The target is a bacterial transcription factor zinc-finger domain-containing protein.

Target sequence: MNKRMKMCPACQQGYLYHSKPKYLHDEIILCDECDAVWLKGMNIFYGEYEKDFYSYVPFMESQGITSECIWEGDLFDHPYYEDENSNDMD

Starting nanobody (VHH), numbered sequentially along the chain: EVQLLESGGGLVQPGGSLRLSCAASGFTFSKSNMSWVRQAPGKGPEWVSGIGGFSGYKYYADSVKGRFTISRDNSKNTLYLQMNSLRAEDTAVYYCARGFPFGRGGRFKYRGQGTLVTVSS

Modelled complex:
Amino acid sequence: MNKRMKMCPACQQGYLYHSKPKYLHDEIILCDECDAVWLKGMNIFYGEYEKDFYSYVPFMESQGITSECIWEGDLFDHPYYEDENSNDMD
Amino acid sequence: EVQLLESGGGLVQPGGSLRLSCAASGFTFSKSNMSWVRQAPGKGPEWVSGIGGFSGYKYYADSVKGRFTISRDNSKNTLYLQMNSLRAEDTAVYYCARGFPFGRGGRFKYRGQGTLVTVSS
Repeated sequence: MNKRMKMCPACQQGYLYHSKPKYLHDEIILCDECDAVWLKGMNIFYGEYEKDFYSYVPFMESQGITSECIWEGDLFDHPYYEDENSNDMD
Repeated sequence: EVQLLESGGGLVQPGGSLRLSCAASGFTFSKSNMSWVRQAPGKGPEWVSGIGGFSGYKYYADSVKGRFTISRDNSKNTLYLQMNSLRAEDTAVYYCARGFPFGRGGRFKYRGQGTLVTVSS
């Protein structure tokens, strides 16, 4: 398999994962090195904080998920790839 | 190469205080989530505290809230943990770690060698 994991555009040192926090309705995209979060349907780029991306803990708290519940679930469920809609052609 | 070097551990009496430091190099410290993780003898790792890369948001395990304070100095690439009102159950090797917890006991690609904190009368 030659698919490339997407490097985090915010920190440029981590990689992005599909994340499935236990108490959150939707999947999110989460960097494994910084606290950047992109929500379902957002364009994945380094834009304006709290407009074009969020921070994990403050975002989870804004959704009513607090304390130890924030860390439950498959936070790094599987990699987010550069071209997830590709037909596996390089 | 990523390097994390903890220091500041030692023997302290219950109720005492200790300040841990972690010198970081080889990565963009200011954009990285940083955590303290501890491991008591015979137990698995326990996440203690973290500080967000972009947000700077400080967060703590319930067991240490109000007693421990995490901080960072991005100009010195250094992470700190101020530990006050120490208890015997705080005895552990404390590790500085880069990244998020992966559930409890966290997946950390990078952590230091650890510094031992012993709280004993």

All structures and binding outcomes here are predicted by a model, and none is measured experimentally.

## Mutant 1: N33D+S55H+F102D

In the starting design, which is the first parent, binder Asn33 in CDR1 hydrogen-bonds to the backbone of target Glu33, Cys34 and Asp35. Ser55 in CDR2 bonds to target Asp35, and Phe102 in CDR3 rests on target Phe76. The mutant ranks far worse and is dropped.

Binder His55 bonds to target Tyr49 and Ser55 instead, while Asp102 stays against target Phe76. Asp33 loses the bond to target Cys34 and sits near the acidic Asp35. Repulsion may contribute, although no edit is isolated.

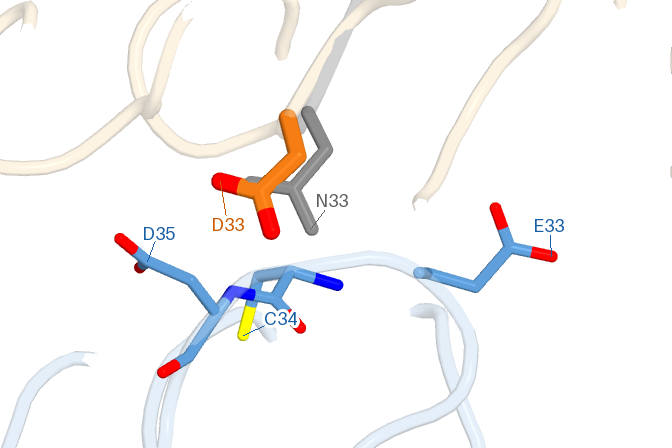
Binder edit N33D beside target Glu33, Cys34 and Asp35, with the old side chain gray, the new one orange and target residues blue. Here and below, any dashes link polar atoms that lie close in one sampled model; the text goes by what most predictions agree on, which may be fewer bonds.

## Mutant 2: T28I+G52L

Binder Thr28 in CDR1 makes a backbone hydrogen bond to target Gln13, and Gly52 in CDR2 only grazes target Asp35. This pair outperforms the parent in silico and is carried forward.

Ile28 keeps the backbone bond, and Leu52 packs against target Asp35 and Val57, although binder Tyr57 loses its contacts with target Pro58 and Glu61. Leucine plausibly fills space that glycine leaves empty, but either edit could supply the gain.

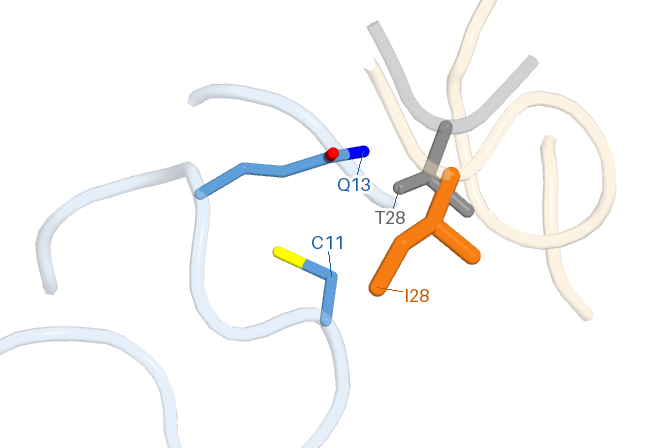
Binder edit T28I with target Cys11 and Gln13.

## Mutant 3: Y57M

Binder Tyr57 in CDR2 lies against target Val57. With methionine here, the design is expected to be a weaker binder, so tyrosine stays.

Met57 touches both Val57 and Pro58 of the target, but binder Asn33 loses its bond to the backbone of target Asp35. A rigid ring may support the neighboring interface better than a flexible chain.

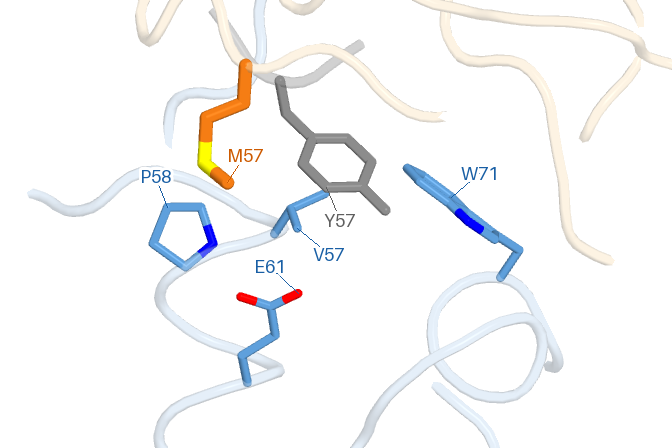
Binder edit Y57M among target Val57, Pro58, Glu61 and Trp71.

## Mutant 4: F27S

Binder Phe27 in CDR1 makes only marginal contact with target Gln13. The serine mutant ranks worse and is set aside.

Ser27 has no stable contact with the target, and contacts elsewhere are both gained and lost. Because the ring touches so little of the target, its likelier role is to support the shape of CDR1.

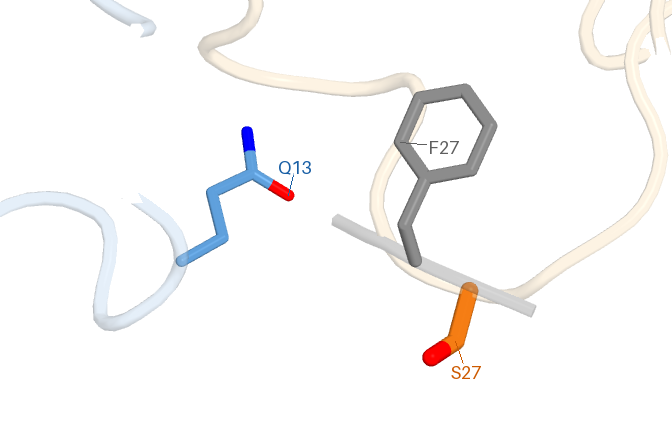
Binder edit F27S near target Gln13.

## Mutant 5: I28L

Binder Ile28 reaches target Gln13 through a backbone hydrogen bond. Leucine leaves the ranking about the same, and the parent keeps isoleucine.

Leu28 makes the same bond, as is reasonable for an exchange of similar side chains where the main chain provides the contact.

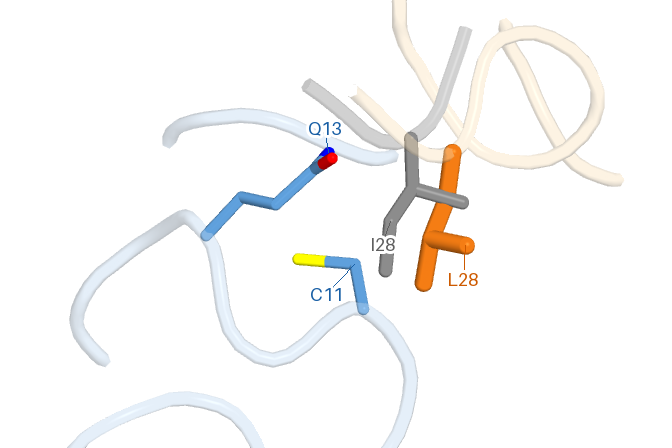
Binder edit I28L with target Cys11 and Gln13.

## Mutant 6: K31R+S32R+F102M

In CDR1, binder Lys31 bonds to the backbone of target Ala10 and lies against Cys11 and Tyr46, while Ser32 bonds to target Gln13. Binder Phe102 rests on target Trp71 in this parent. The mutant underperforms by a wide margin in silico and is discarded.

Arg31 keeps only the Ala10 bond, and Met102 makes no lasting contact. Arg32 retains the Gln13 bond and adds a salt bridge to target Glu33, but binder Ile28 loses its own bond to Gln13. Crowding at position 32 or lost aromatic packing could outweigh the new salt bridge.

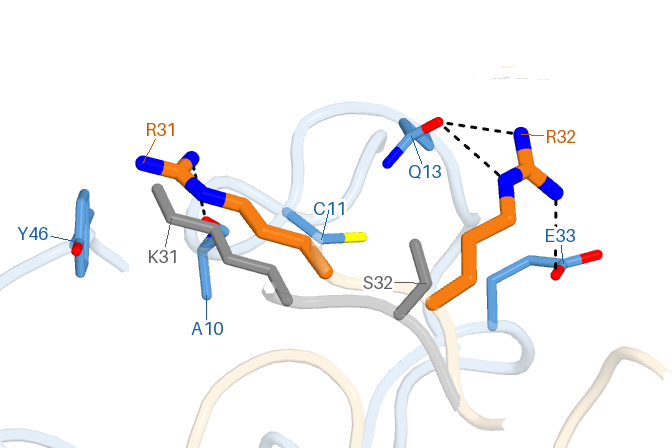
Binder edits K31R+S32R with target Ala10, Cys11, Gln13, Glu33 and Tyr46.

## Mutant 7: N33D+L52K+F100L

Binder Asn33 bonds to the target backbone from Glu33 to Asp35, and Leu52 covers target Asp35 and Val57. Phe100 in CDR3 contacts target Leu30, Asp32, Asp35, Trp71 and Phe76. The combination ranks far worse, leaving the parent in place.

The model cannot place this mutant reliably, so its contacts are unknown. Disturbing a hydrogen-bond network and two packing residues at once may remove too much of the interface.

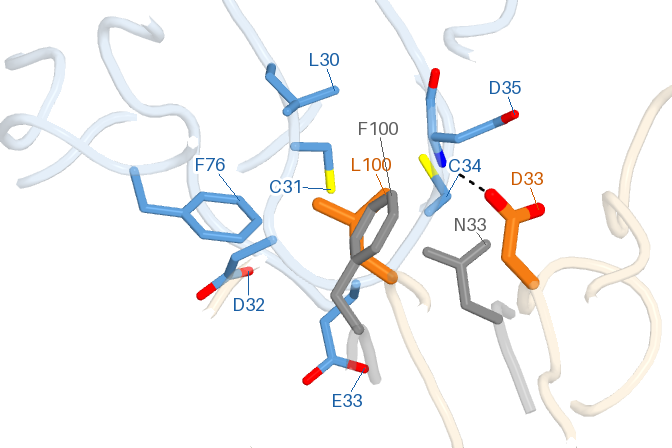
Binder edits N33D+F100L with target Leu30, Cys31 through Asp35, and Phe76.

## Mutant 8: N33T+R107Y

Binder Asn33 packs against target Glu33 and Cys34 in addition to its hydrogen bonds, whereas Arg107 in CDR3 has no persistent target contact. A much weaker binder is predicted, and neither edit is kept.

Thr33 preserves only the main-chain bond to target Glu33, and Tyr107 just brushes target Asp32. The lost amide bonds are a likely cause, though an effect of R107Y cannot be excluded.

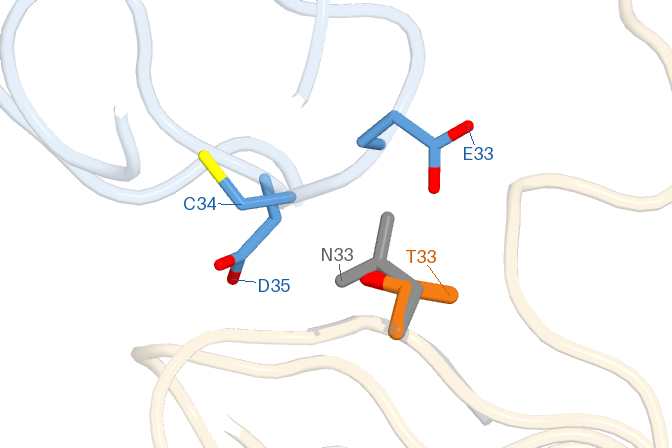
Binder edit N33T beside target Glu33, Cys34 and Asp35.

## Mutant 9: S32Y+N33H+F102V

Binder Ser32 bonds to target Gln13, Asn33 to the target backbone around Cys34, and Phe102 leans on target Trp71. This mutant ranks far worse than the parent and is dropped.

No dependable binding geometry emerges. Two larger side chains in adjacent CDR1 positions may obstruct the close approach to the target, but there are no contacts to confirm this.

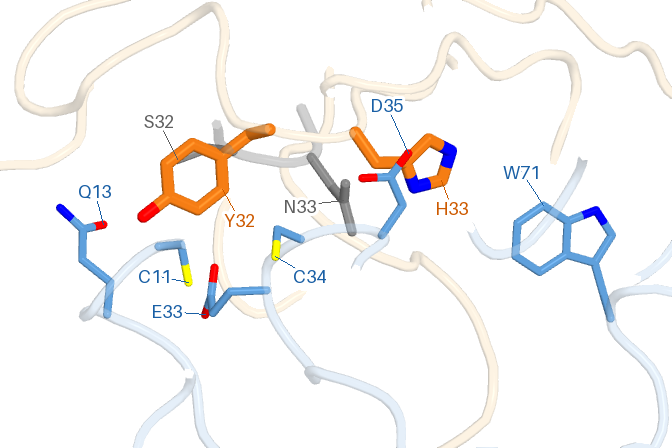
Binder edits S32Y+N33H with target Cys11, Gln13, Glu33 through Asp35, and Trp71.

## Mutant 10: F102V+R104V

In CDR3, binder Phe102 contacts target Trp71, and Arg104 lightly touches target Tyr17 and Phe76. The mutant performs on a par with the parent in silico and is not adopted.

Val102 settles against target Phe76, while Val104 has no stable partner. A smaller hydrophobic residue at position 102 appears tolerable here, perhaps because it still reaches an aromatic surface.

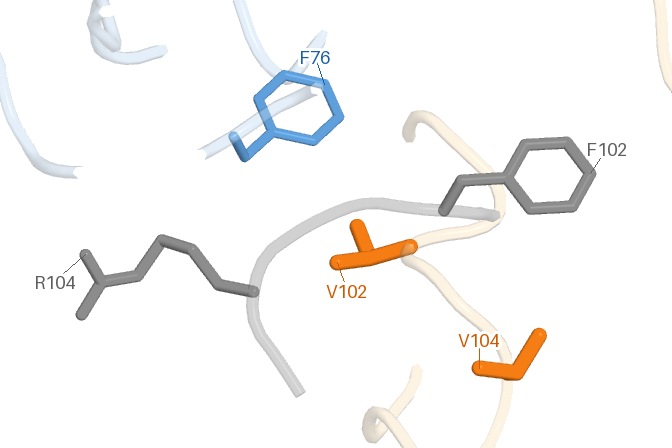
Binder edits F102V+R104V near target Phe76, with the old binder overlaid on the new pose.

## Mutant 11: Y59W+R98K

Binder Tyr59 in CDR2 sits against target Trp71, and Arg98 in CDR3 forms a salt bridge with target Glu33. Predicted binding is essentially unchanged, so the parent stands.

Trp59 and Lys98 reproduce those interactions. Both edits conserve the chemistry, one aromatic and one positive, which probably explains the tolerance.

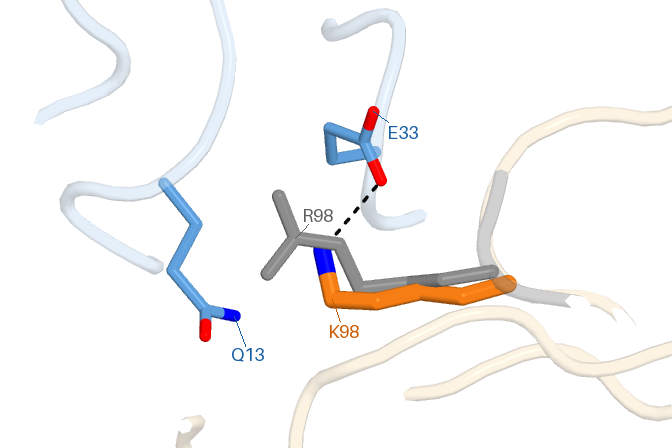
Binder edit R98K with target Gln13 and Glu33.

## Mutant 12: F27A

Binder Phe27 only skims target Gln13 in the parent. Alanine underperforms in silico, and phenylalanine is retained.

Ala27 makes similarly faint contact, so the interface does not explain the decline. Together with F27S, this suggests that the large side chain matters within the nanobody itself.

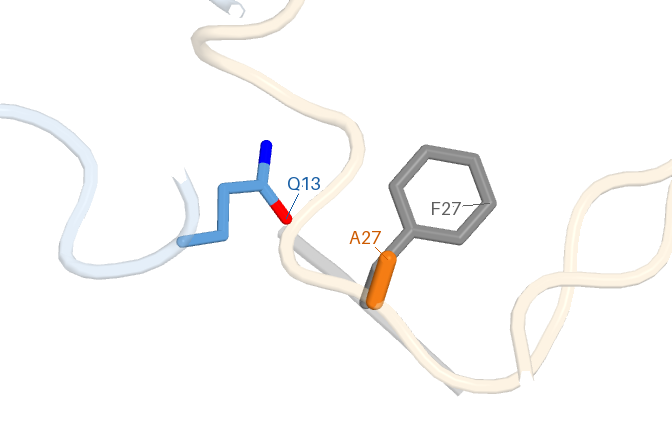
Binder edit F27A near target Gln13.

## Mutant 13: K109W

Binder Lys109 in CDR3 pairs with target Asp32 and Glu33 in the starting design but has no consistent contact in the current parent. The mutant ranks about the same and is not carried forward.

Trp109 also fails to engage the target, suggesting that this position contributes little in this parent.

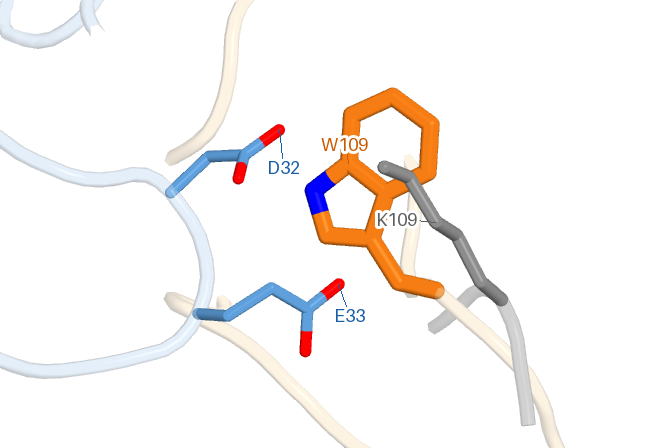
Binder edit K109W with target Asp32 and Glu33.

## Mutant 14: K31R

Binder Lys31 bonds to the backbone of target Ala10 and packs along target Cys11 and Tyr46. With arginine, the design is expected to be a stronger binder and becomes the parent.

Arg31 keeps these contacts and adds a hydrogen bond to target Tyr46, probably because its guanidinium group can donate in several directions. The decline of mutant 6 therefore seems to arise from its other edits or from their combination with this one.

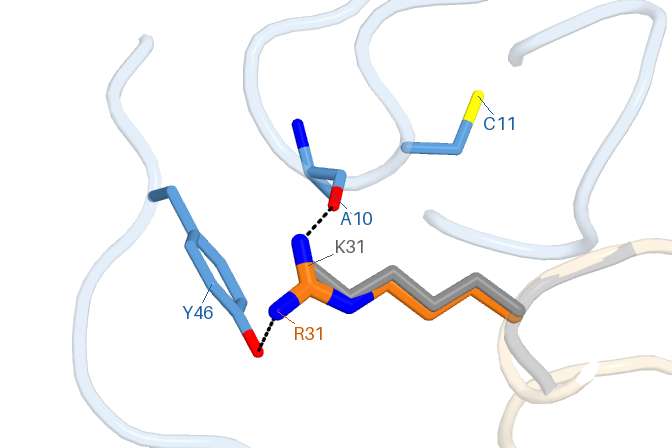
Binder edit K31R among target Ala10, Cys11 and Tyr46.

## Mutant 15: Y59D+G106L+R107N

Binder Tyr59 rests on target Trp71, while Gly106 and Arg107 in CDR3 make no sustained target contact. The mutant ranks better, and all three edits pass into the parent.

Asp59 hardly reaches Trp71, and neither Leu106 nor Asn107 engages the target. Elsewhere, binder Phe102 gains packing against target Tyr56, Leu75 and Phe76, as Phe100 withdraws from target Asp32, Asp35 and Phe76. The benefit may come indirectly from this CDR3 repacking and cannot be assigned to one edit.

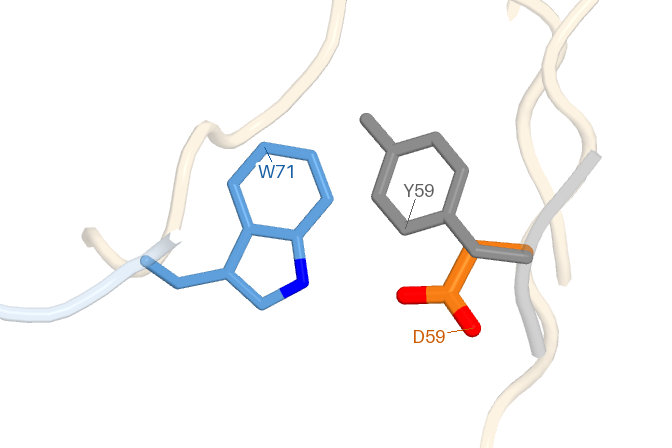
Binder edit Y59D beside target Trp71.

## Mutant 16: F27N+R31I+N33L

Binder Phe27 now packs against target Gln13, Arg31 bonds to target Ala10 and Tyr46, and Asn33 holds the target backbone from Glu33 to Asp35. Replacing all three is expected to give a far weaker binder, so the parent is kept.

Asn27 disengages, Ile31 touches only target Cys11, and Leu33 merely grazes target Glu33 and Cys34. Aliphatic side chains cannot donate hydrogen bonds, and the loss of much of the CDR1 network probably underlies the result.

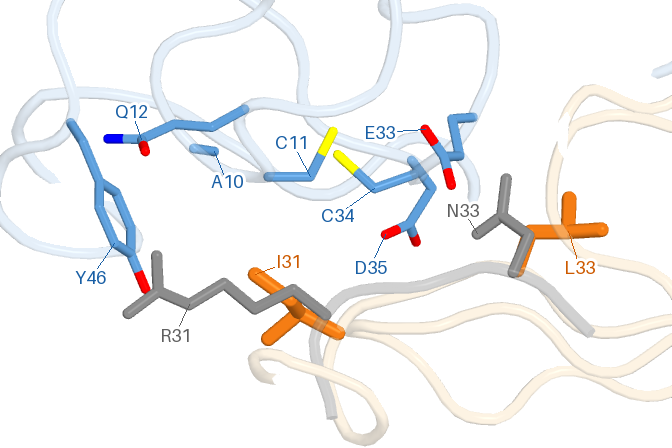
Binder edits R31I+N33L with target Ala10 through Gln12, Glu33 through Asp35, and Tyr46.

## Mutant 17: R98E+G99P+G103S

Binder Arg98 forms its salt bridge with target Glu33 and lies against Gln13. Also in CDR3, Gly99 and Gly103 lightly touch target Glu33 and Trp71, respectively. The mutant ranks worse and is set aside.

Glu98 bonds to target Gln13 but brings a negative charge close to Glu33, and binder Ile28 and Ser32 lose their bonds to Gln13. Pro99 and Ser103 make only faint contacts. Charge reversal is a plausible cause, though replacing the glycines may also constrain the loop.

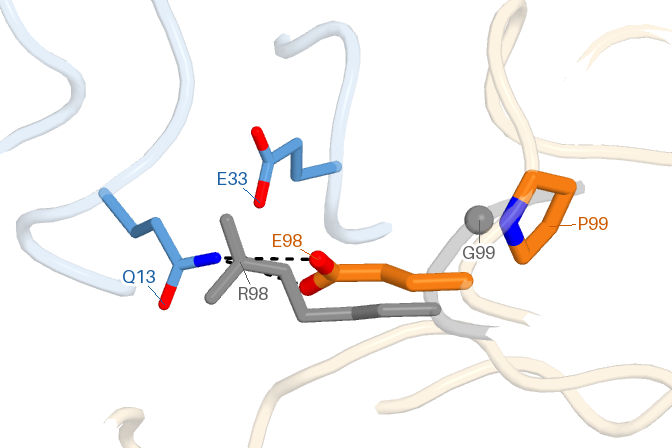
Binder edits R98E+G99P with target Gln13 and Glu33.

## Mutant 18: L52D+R98Y+R104P

Binder Leu52 lies against target Asp35, Arg98 pairs with target Glu33, and Arg104 now rests on target Phe76. In silico, the mutant greatly underperforms the parent and is discarded.

Asp52 bonds to target Ser55 but sits near the like-charged Asp35. Tyr98 trades the salt bridge for a hydrogen bond and packing, and Pro104 loses contact. The nanobody shifts on the target, and its Asn33 loses the main-chain bond to target Glu33. Added repulsion and lost charge pairing may together displace it.

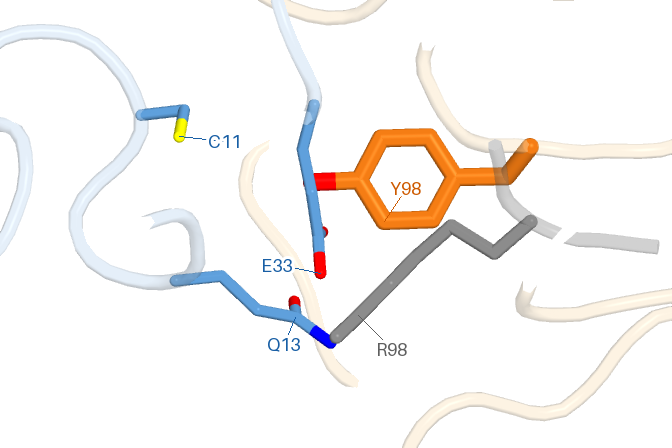
Binder edit R98Y with target Cys11, Gln13 and Glu33.

## The final design and what the target favors

The best design is mutant 15, which carries T28I+K31R+G52L+Y59D+G106L+R107N. It ranks far better than the starting design, and its interface is predicted with confidence.

Final sequence: EVQLLESGGGLVQPGGSLRLSCAASGFIFSRSNMSWVRQAPGKGPEWVSGILGFSGYKDYADSVKGRFTISRDNSKNTLYLQMNSLRAEDTAVYYCARGFPFGRGLNFKYRGQGTLVTVSS

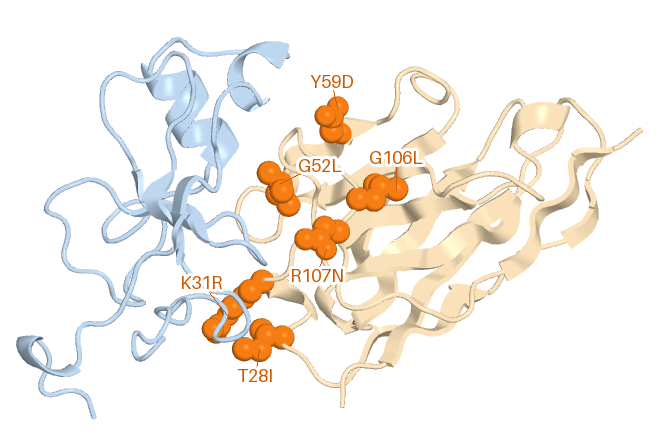
The final complex, with the target pale blue, the binder pale orange and side chains that differ from the start as orange spheres.

The predictions favor a binder that hydrogen-bonds to the target loops around Gln13 and Asp35. Binder Asn33 appears central: every mutant replacing it ranks far worse, although each also carries other edits. Arginine is preferred to lysine at position 31, where it bonds to both target Ala10 and Tyr46. Small polar Ser32 and Ser55 of the binder engage target Gln13 and Asp35, respectively, and a positive residue at position 98, arginine or lysine, complements target Glu33.

Around this polar center, the predictions favor hydrophobic packing. Binder Leu52 covers target Asp35, and Phe54, which is never edited, sits among target Ala10, Cys34, Ala36, Tyr46, Tyr49 and Phe53. Binder Phe100 and Phe102 occupy the patch around target Trp71, with Phe102 extending to Leu30, Tyr56, Leu75 and Phe76. Single edits support keeping the binder's aromatic Phe27 and Tyr57, whereas leucine at 28 and tryptophan at 109 are tolerated.

The predictions argue against small residues at binder position 27. On the less direct evidence of combined edits, they also disfavor acidic residues at 33, 52 or 98, which face target Glu33 and Asp35, bulky residues at 32, and side chains that give up the hydrogen bonds at 31 and 33.